The target was a nuclear transport factor 2 family protein from Sphingomonas: MTVSARNHALIEALQASWADPDPESFVALFTPDGIFEDIPYAIRLVGHDALRTHARRMKKHSVGLSVALDRYDATASTGVAEWRLSHVYAGNFDGVDCTGRPVAIRGLSIYFFSGGLITRAADYWNYMELVRTMEVIPREVRGMRVQ

The starting design was a 71-residue minibinder: EEEEEEEEEEEKEELLKLIRMIIEAAEYWRKDGINKDVSNKIVRQALKDFRKETEDPEVLEPLDRALESFS

Folding the sequences together gives this model.
Amino acid sequence: MTVSARNHALIEALQASWADPDPESFVALFTPDGIFEDIPYAIRLVGHDALRTHARRMKKHSVGLSVALDRYDATASTGVAEWRLSHVYAGNFDGVDCTGRPVAIRGLSIYFFSGGLITRAADYWNYMELVRTMEVIPREVRGMRVQ
Amino acid sequence: EEEEEEEEEEEKEELLKLIRMIIEAAEYWRKDGINKDVSNKIVRQALKDFRKETEDPEVLEPLDRALESFS
Repeated sequence: MTVSARNHALIEALQASWADPDPESFVALFTPDGIFEDIPYAIRLVGHDALRTHARRMKKHSVGLSVALDRYDATASTGVAEWRLSHVYAGNFDGVDCTGRPVAIRGLSIYFFSGGLITRAADYWNYMELVRTMEVIPREVRGMRVQ
Repeated sequence: EEEEEEEEEEEKEELLKLIRMIIEAAEYWRKDGINKDVSNKIVRQALKDFRKETEDPEVLEPLDRALESFS
């Protein structure tokens, strides 16, 4: 298996991990000090403990969480993916009870690889799409400071 | 040396393909009518993050042109 083919498989595994209830399916794909970033939320998580906590939080608030991987490609060091994420929200969002509200967004990820693992993954998506699908009152740019 | 040049050209083509994918994601959001300013900011950030990982001038040039188009 070429390095590029292995990196393609890492992208597939990471995106599939969101539907897997075991947070280790996500965490194990990263180097020990690997980085995950959710750019619109301005979240940057370093290391397996932080990644595990995040994976648990996402799965707790996302009933039926799944990600459809549309187009993706990878080189020996870098990869890009387009995806569609969906779930039904469970709990509060920005101080509002949003339980039962649908979430459906499209996004882009960039990955960096080393030694058959992900060193950094970053998610890029449009916060206004989340606001629209979940029918929340738009709030000025919480986590959308990409200036 | 000639094999090295062919491998560098293949790597350049692969990186340019990844940059094109990032740019095309922006067109999808724009065509769907989702807030254009937010979409442009997100794509610009993705291109900037990608830029940090390449030193090839032939990859940087079209990447920088794309960055200007989303400013």

The site lay across the target's β-sheet, where Val80, Leu108, Ile110, Phe112 and Tyr124 formed a largely nonpolar surface alongside charged residues such as Arg71, Asp73 and Arg106. The binder covered it with two helices and their connecting loop. All structures and changes in binding described here were computed rather than measured.

## Candidate 1: Ile42Lys

Binder Ile42, in the second helix, rested against target Tyr124. With lysine there, computed binding went down. Lys42 hydrogen-bonded to the backbone of target Trp125, apparently a poor exchange for nonpolar contact with the tyrosine. The starting design remained the baseline.

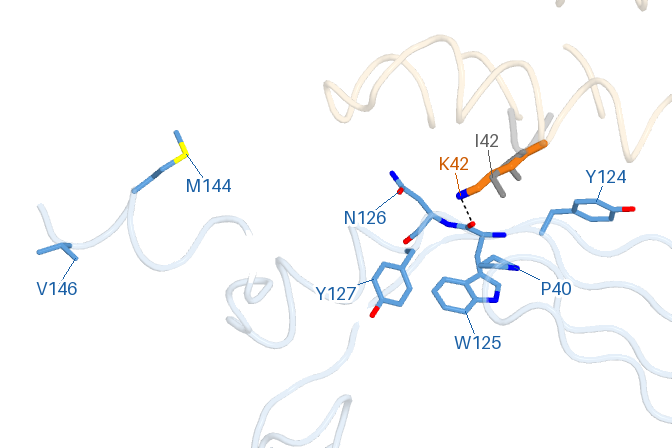
Ile42Lys near target Tyr124 and Trp125, with the old side chain gray, the new one orange and target residues blue. Dashes in these pictures mark polar contacts in a single prediction; the description keeps to bonds found in a majority of the models.

## Candidate 2: Leu18Met

In the first helix, binder Leu18 lay against target Asp73, Thr78, Gly79 and Val80. Methionine improved the modelled interface and entered the baseline. It kept those neighbours and also reached target Ala74, suggesting that a longer, unbranched chain followed this surface better.

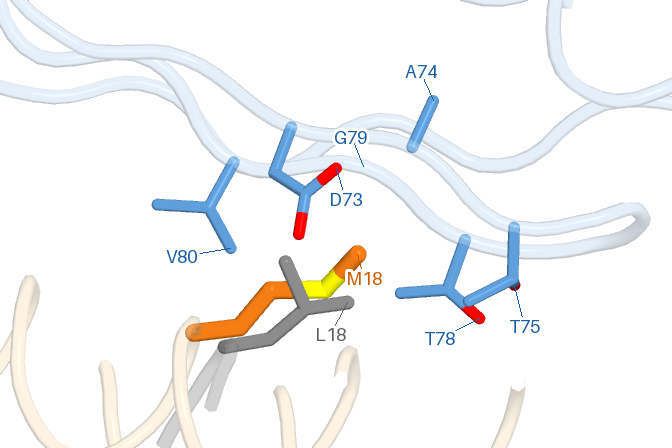
Leu18Met among target Asp73, Ala74, Thr78, Gly79 and Val80.

## Candidate 3: Leu15Ala

Binder Leu15 only grazed target Thr75. Shortening it to alanine was predicted to be strongly deleterious. The binder could no longer be placed reliably, a result that so slight a contact did not explain.

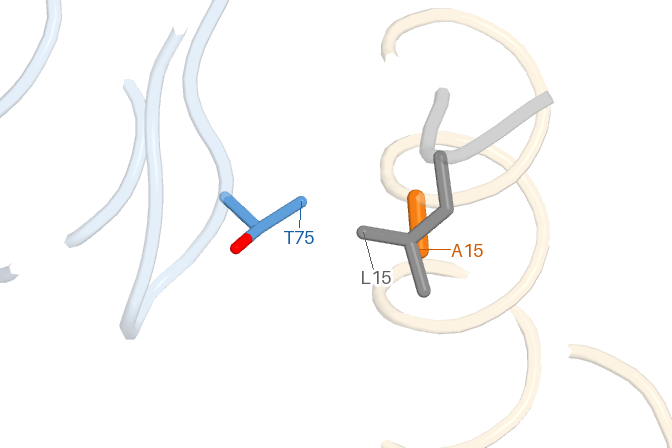
Leu15Ala beside target Thr75.

## Candidate 4: Lys41Met

Methionine replaced binder Lys41, a second-helix residue with no persistent target contact. By the model, this candidate was far less likely to bind. Its position on the target became uncertain, for reasons the contacts did not reveal.

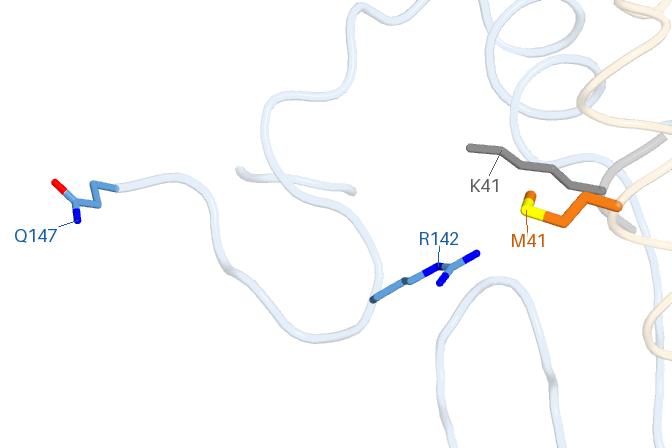
Lys41Met with target Arg142 and Gln147.

## Candidate 5: Ile42Pro

Binder Ile42, now touching target Tyr124 and Trp125, was changed to proline. The modelled interface deteriorated. Pro42 retained only Tyr124, and binder Ile34 parted from target Asn126 and Glu129. Proline lacks a backbone amide hydrogen and may have disturbed the helix and preceding loop.

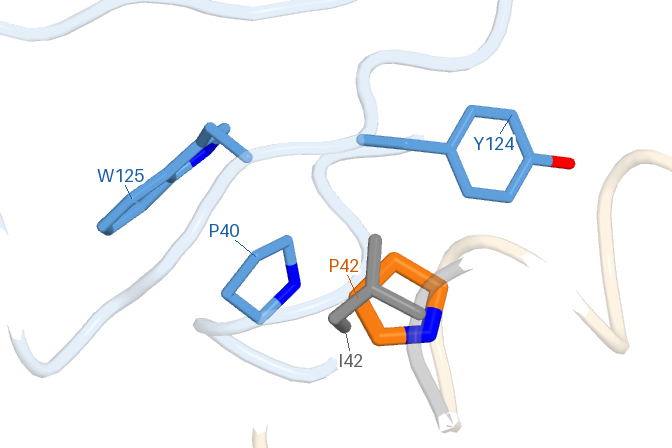
Ile42Pro near target Pro40, Tyr124 and Trp125.

## Candidate 6: Tyr28Glu

Binder Tyr28, in the first helix, leaned on target Arg106. Computed binding fell steeply with glutamate in its place, and no dependable arrangement emerged. A complementary charge apparently could not stand in for the broad aromatic ring.

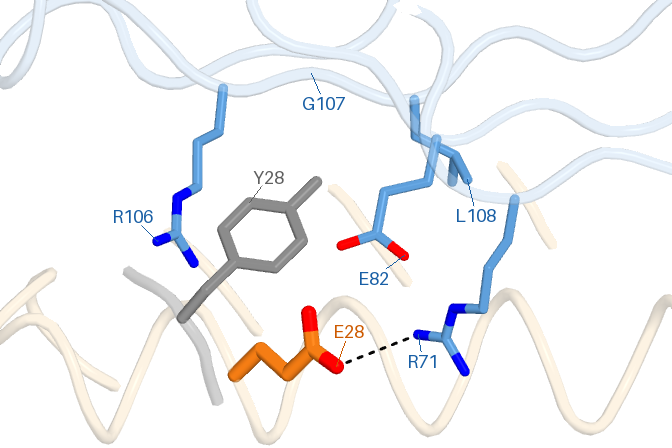
Tyr28Glu near target Arg71, Glu82 and Arg106.

## Candidate 7: Ile34Met

Ile34, in the binder's loop, contacted target Asn126, Glu129 and Arg132. Its substitution by methionine was predicted to be beneficial and was carried forward. Met34 met target Arg106 instead, and the binder shifted, bringing its Ile22 against target Ile110. The benefit may have come from this reseating as much as from the new side chain.

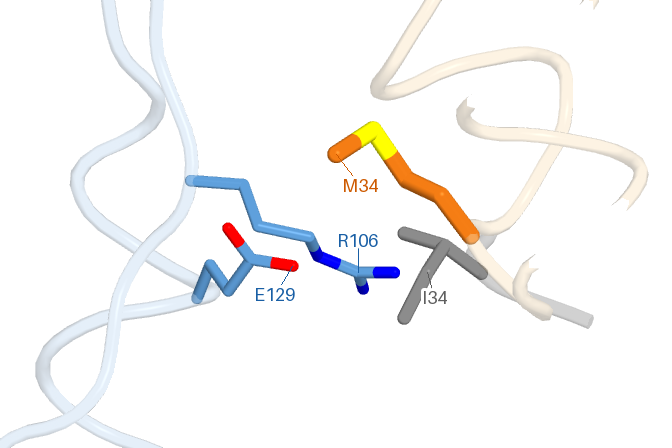
Ile34Met near target Arg106 and Glu129, with the old binder superimposed on the new pose.

## Candidate 8: Glu14Ser

Serine replaced binder Glu14, which lay against target Thr75. The model made this candidate less likely to bind. Ser14 scarcely reached Thr75, so lost side-chain length was a plausible cause, despite a salt bridge gained between binder Glu24 and target Arg71.

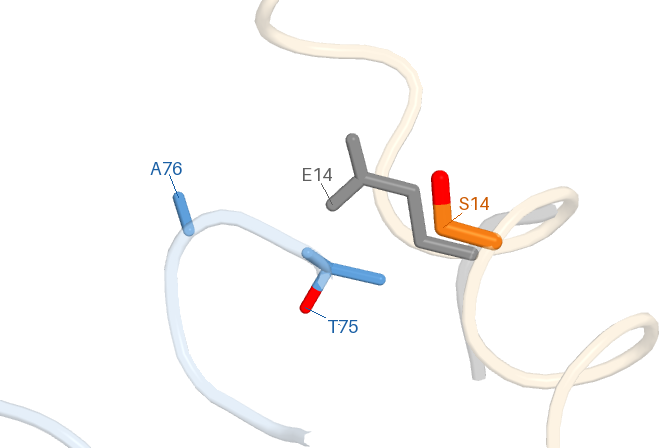
Glu14Ser beside target Thr75 and Ala76.

## Candidate 9: Glu11Asp

Binder Glu11, then without a consistent target partner, was shortened to aspartate. Computed binding was essentially unchanged, and the baseline kept glutamate. Asp11 carried the same charge and likewise found no lasting contact.

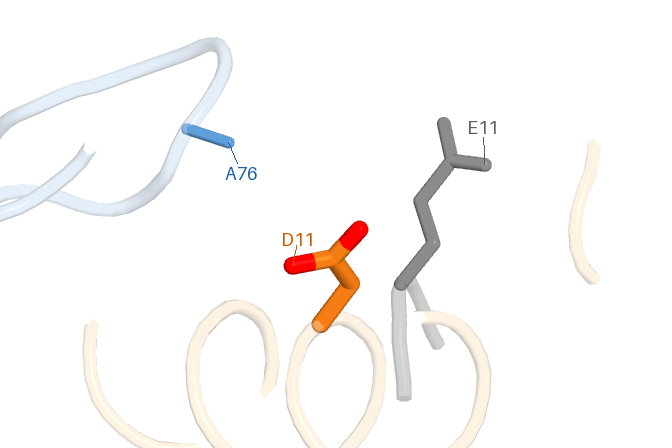
Glu11Asp with target Ala76.

## Candidate 10: Ala46Glu, Phe50Met and Glu53Thr

Along the binder's second helix, Ala46 touched target Leu108 and Tyr124, Phe50 touched target Ile110, and Glu53 met target Phe112 while pairing with Arg120. Together, the substitutions made the modelled interface deteriorate severely, leaving no well-defined placement. A carboxylate at position 46 probably suited its nonpolar surroundings poorly, but no substitution was tested alone.

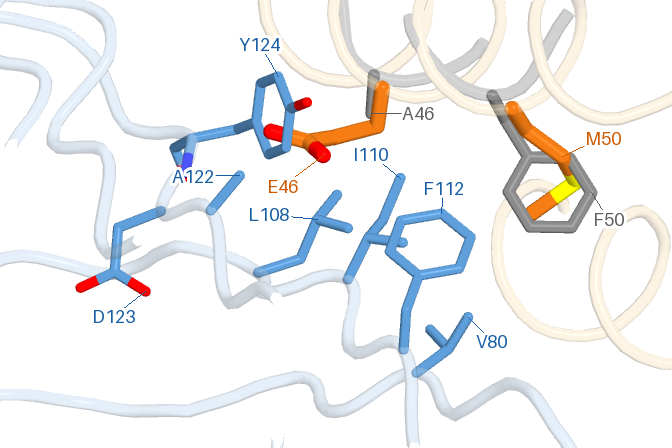
Ala46Glu and Phe50Met near target Leu108, Ile110 and Tyr124, with the variant superimposed on the earlier pose.

## Candidate 11: Val38Gln

Binder Val38, early in the second helix, contacted target Asn126. Glutamine sent computed binding sharply down. It made no stable target contact, and binder Trp29 lost its hydrogen bond and packing with target Glu82. The compact valine may have helped seat this end of the binder.

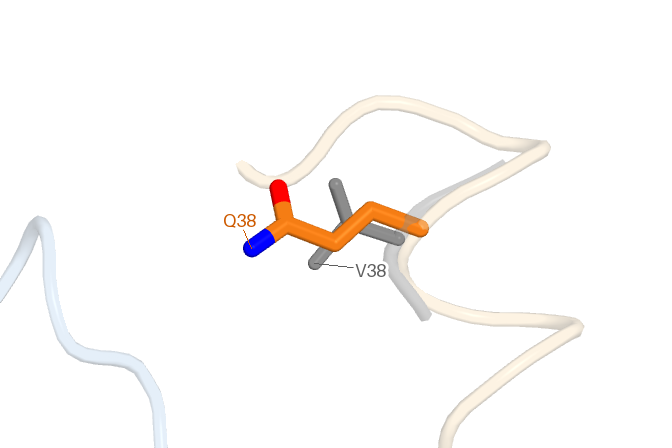
Val38Gln, with the old binder superimposed on the new pose and no target residue near enough to draw.

## Candidate 12: Tyr28Met

In this baseline, binder Tyr28 rested on target Arg71. Exchanging it for methionine was predicted to be highly deleterious. The complex had no reliable geometry, suggesting that a flexible nonpolar chain could not replace the ring.

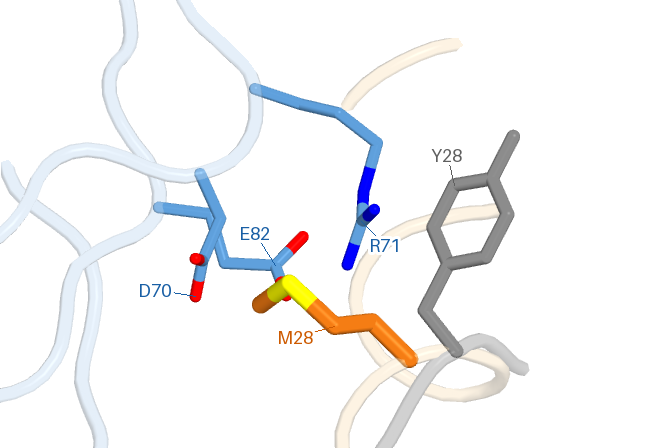
Tyr28Met near target Arg71 and Glu82, with the variant superimposed on the earlier pose.

## Candidate 13: Tyr28Leu

The same binder tyrosine, against target Arg71, was changed to leucine. Binding became much less likely in the model, and placement was again uncertain. As with glutamate and methionine, what was missing may have been tyrosine's flat face, which can stack against arginine.

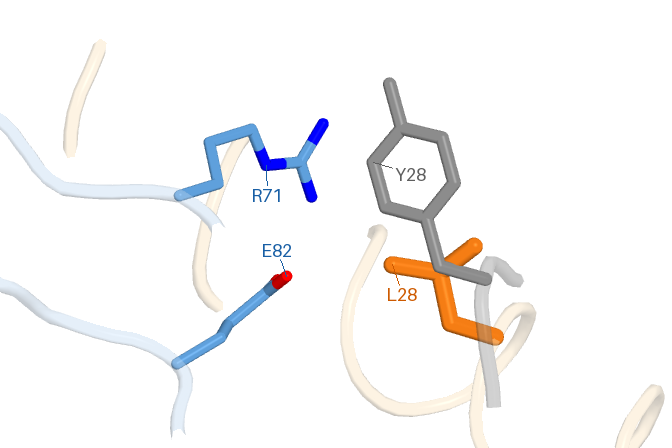
Tyr28Leu beside target Arg71 and Glu82.

## Candidate 14: Gln45Glu, Ala46Ile and Phe50Leu

Binder Gln45 touched target Ile39 and Tyr124, binder Ala46 touched target Leu108 and Tyr124, and binder Phe50 touched target Ile110. With all three substituted, computed binding went up, giving a new baseline.

The binder shifted: its Glu45 hydrogen-bonded to target Tyr124, its Ile46 lay against target Ile110 and Tyr124, and its Leu50 just brushed target Thr78 and Ile110. Moving nonpolar bulk from position 50 to 46 may have fitted the sheet better, but that effect could not be separated from the hydrogen bond.

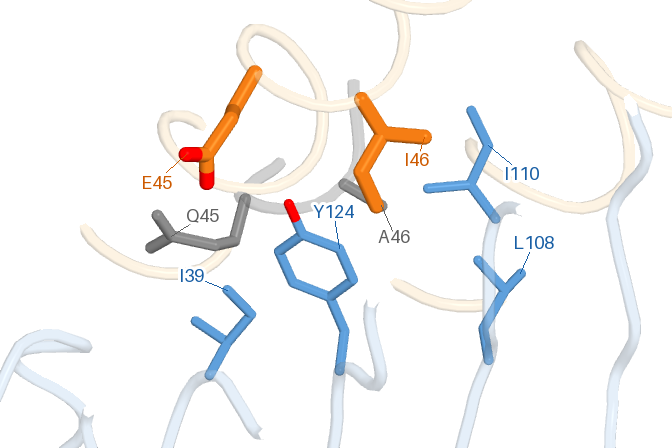
Ala46Ile and Gln45Glu among target Ile39, Leu108, Ile110 and Tyr124.

## Candidate 15: Met21Ile

Binder Met21 spanned target Arg71, Val80, Ala81 and Glu82. Isoleucine was predicted to be neutral and was not retained. It kept only Arg71 and Val80, but new hydrogen bonds from binder Tyr28 and Asp32 to target Glu129 and Asn126, respectively, perhaps compensated.

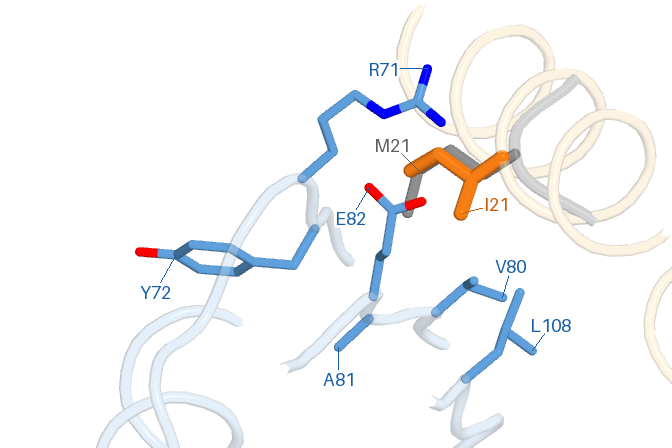
Met21Ile near target Arg71, Val80, Ala81 and Glu82.

## Candidate 16: Lys17Arg, Met21Ile and Ile22Val

Binder Lys17 formed a salt bridge with target Asp73 and a hydrogen bond to the target's Tyr72 backbone. Binder Met21 sat as before, and binder Ile22 touched target Val80 and Leu108. The combined substitutions left computed binding about level, and the baseline stood.

Arg17 kept the salt bridge without the backbone bond, Ile21 touched target Arg71, Tyr72 and Val80, and Val22 retained its predecessor's partners. Preserving charge and nonpolar character seemed sufficient.

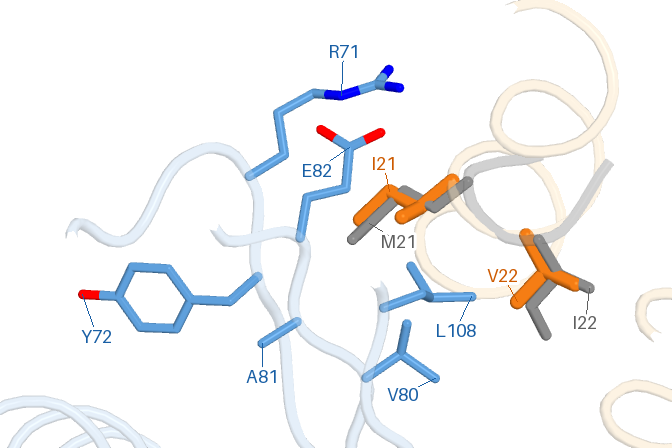
Met21Ile and Ile22Val near target Arg71, Tyr72, Val80 and Leu108.

## Candidate 17: Asp32Arg

Binder Asp32 made backbone hydrogen bonds with target Asn126 and Arg132, and a salt bridge with the latter, while lying near target Glu129. On reversal of its charge, the modelled interface deteriorated greatly. The backbone bonds survived but the salt bridge did not, suggesting that pairing with Arg132 outweighed any repulsion from Glu129.

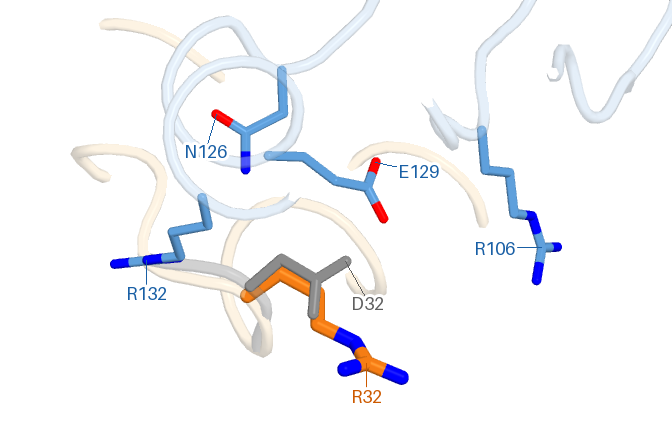
Asp32Arg among target Arg106, Asn126, Glu129 and Arg132.

## Candidate 18: Glu14Gln, Met21Arg and Tyr28Val

Binder Glu14 hydrogen-bonded to target Ser4 and touched target Asp73. Binder Met21 lay on target Arg71 and Val80 through Glu82, and binder Tyr28 on target Arg106. The triple substitution was far less likely to bind, by the model, and yielded no trustworthy placement. Losing tyrosine was a plausible cause, given its earlier replacements, although Arg21 near target Arg71 might also have contributed.

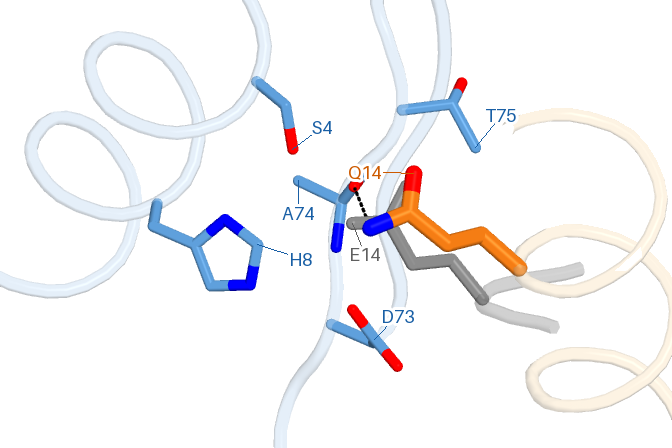
Glu14Gln near target Ser4, His8 and Asp73.

## Candidate 19: Met18Ala

Binder Met18, covering target Asp73, Ala74, Thr78, Gly79 and Val80, was cut back to alanine. Computed binding dropped heavily. Ala18 reached only Val80, and binder Glu14 and Lys17 lost their hydrogen bonds to the target. The predicted order of methionine, leucine, then alanine suggested that reach mattered here.

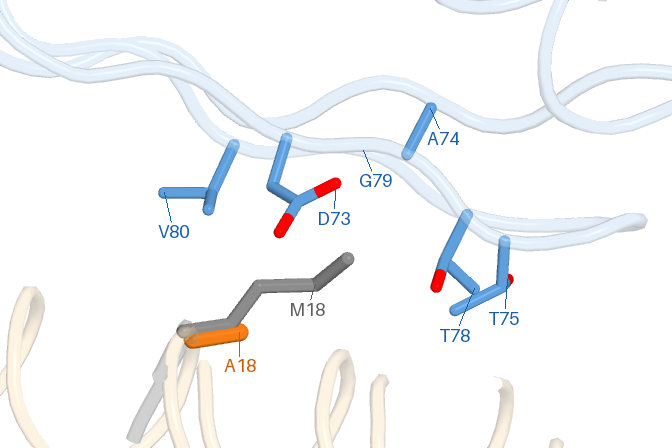
Met18Ala among target Asp73, Ala74, Thr78, Gly79 and Val80.

## The resulting interface

The best design was candidate 14, carrying Leu18Met, Ile34Met, Gln45Glu, Ala46Ile and Phe50Leu: EEEEEEEEEEEKEELLKMIRMIIEAAEYWRKDGMNKDVSNKIVREILKDLRKETEDPEVLEPLDRALESFS

Its interface was confidently modelled, and its predicted binding was far better than the starting design's.

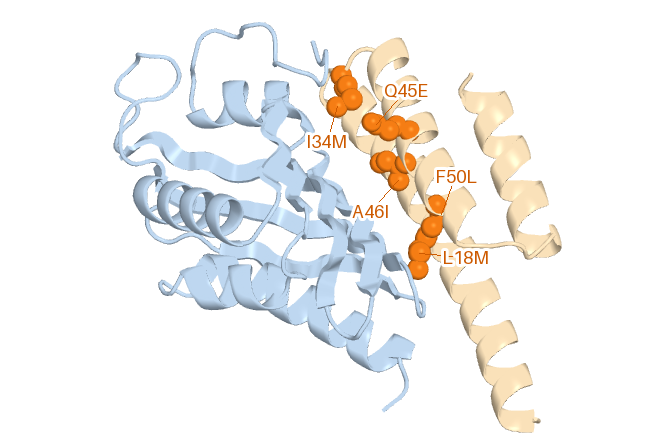
The whole final complex, with the target pale blue, the binder pale orange and side chains differing from the start as orange spheres.

On the binder's first helix, the predictions favored a long nonpolar side chain at 18, reaching target Ala74 and Val80, tyrosine at 28 beside a target arginine, and an acid at 32 facing target Arg132. A positive charge at 17 and nonpolar residues at 21 and 22 tolerated conservative exchange. Methionine was preferred to isoleucine at loop position 34. On the second helix, the predictions favored isoleucine at 42 against target Tyr124 and, as a set, glutamate at 45, isoleucine at 46 and leucine at 50.

The changes to avoid, by the same predictions, were truncating binder positions 14 or 18, removing the ring at 28, reversing the charge at 32, and placing glutamine at 38 or lysine or proline at 42. An acid at 46 was suspect, though tested only in combination. Binder Leu15 and Lys41 were also best left alone, since sparse contact with the target did not make a position safe to change.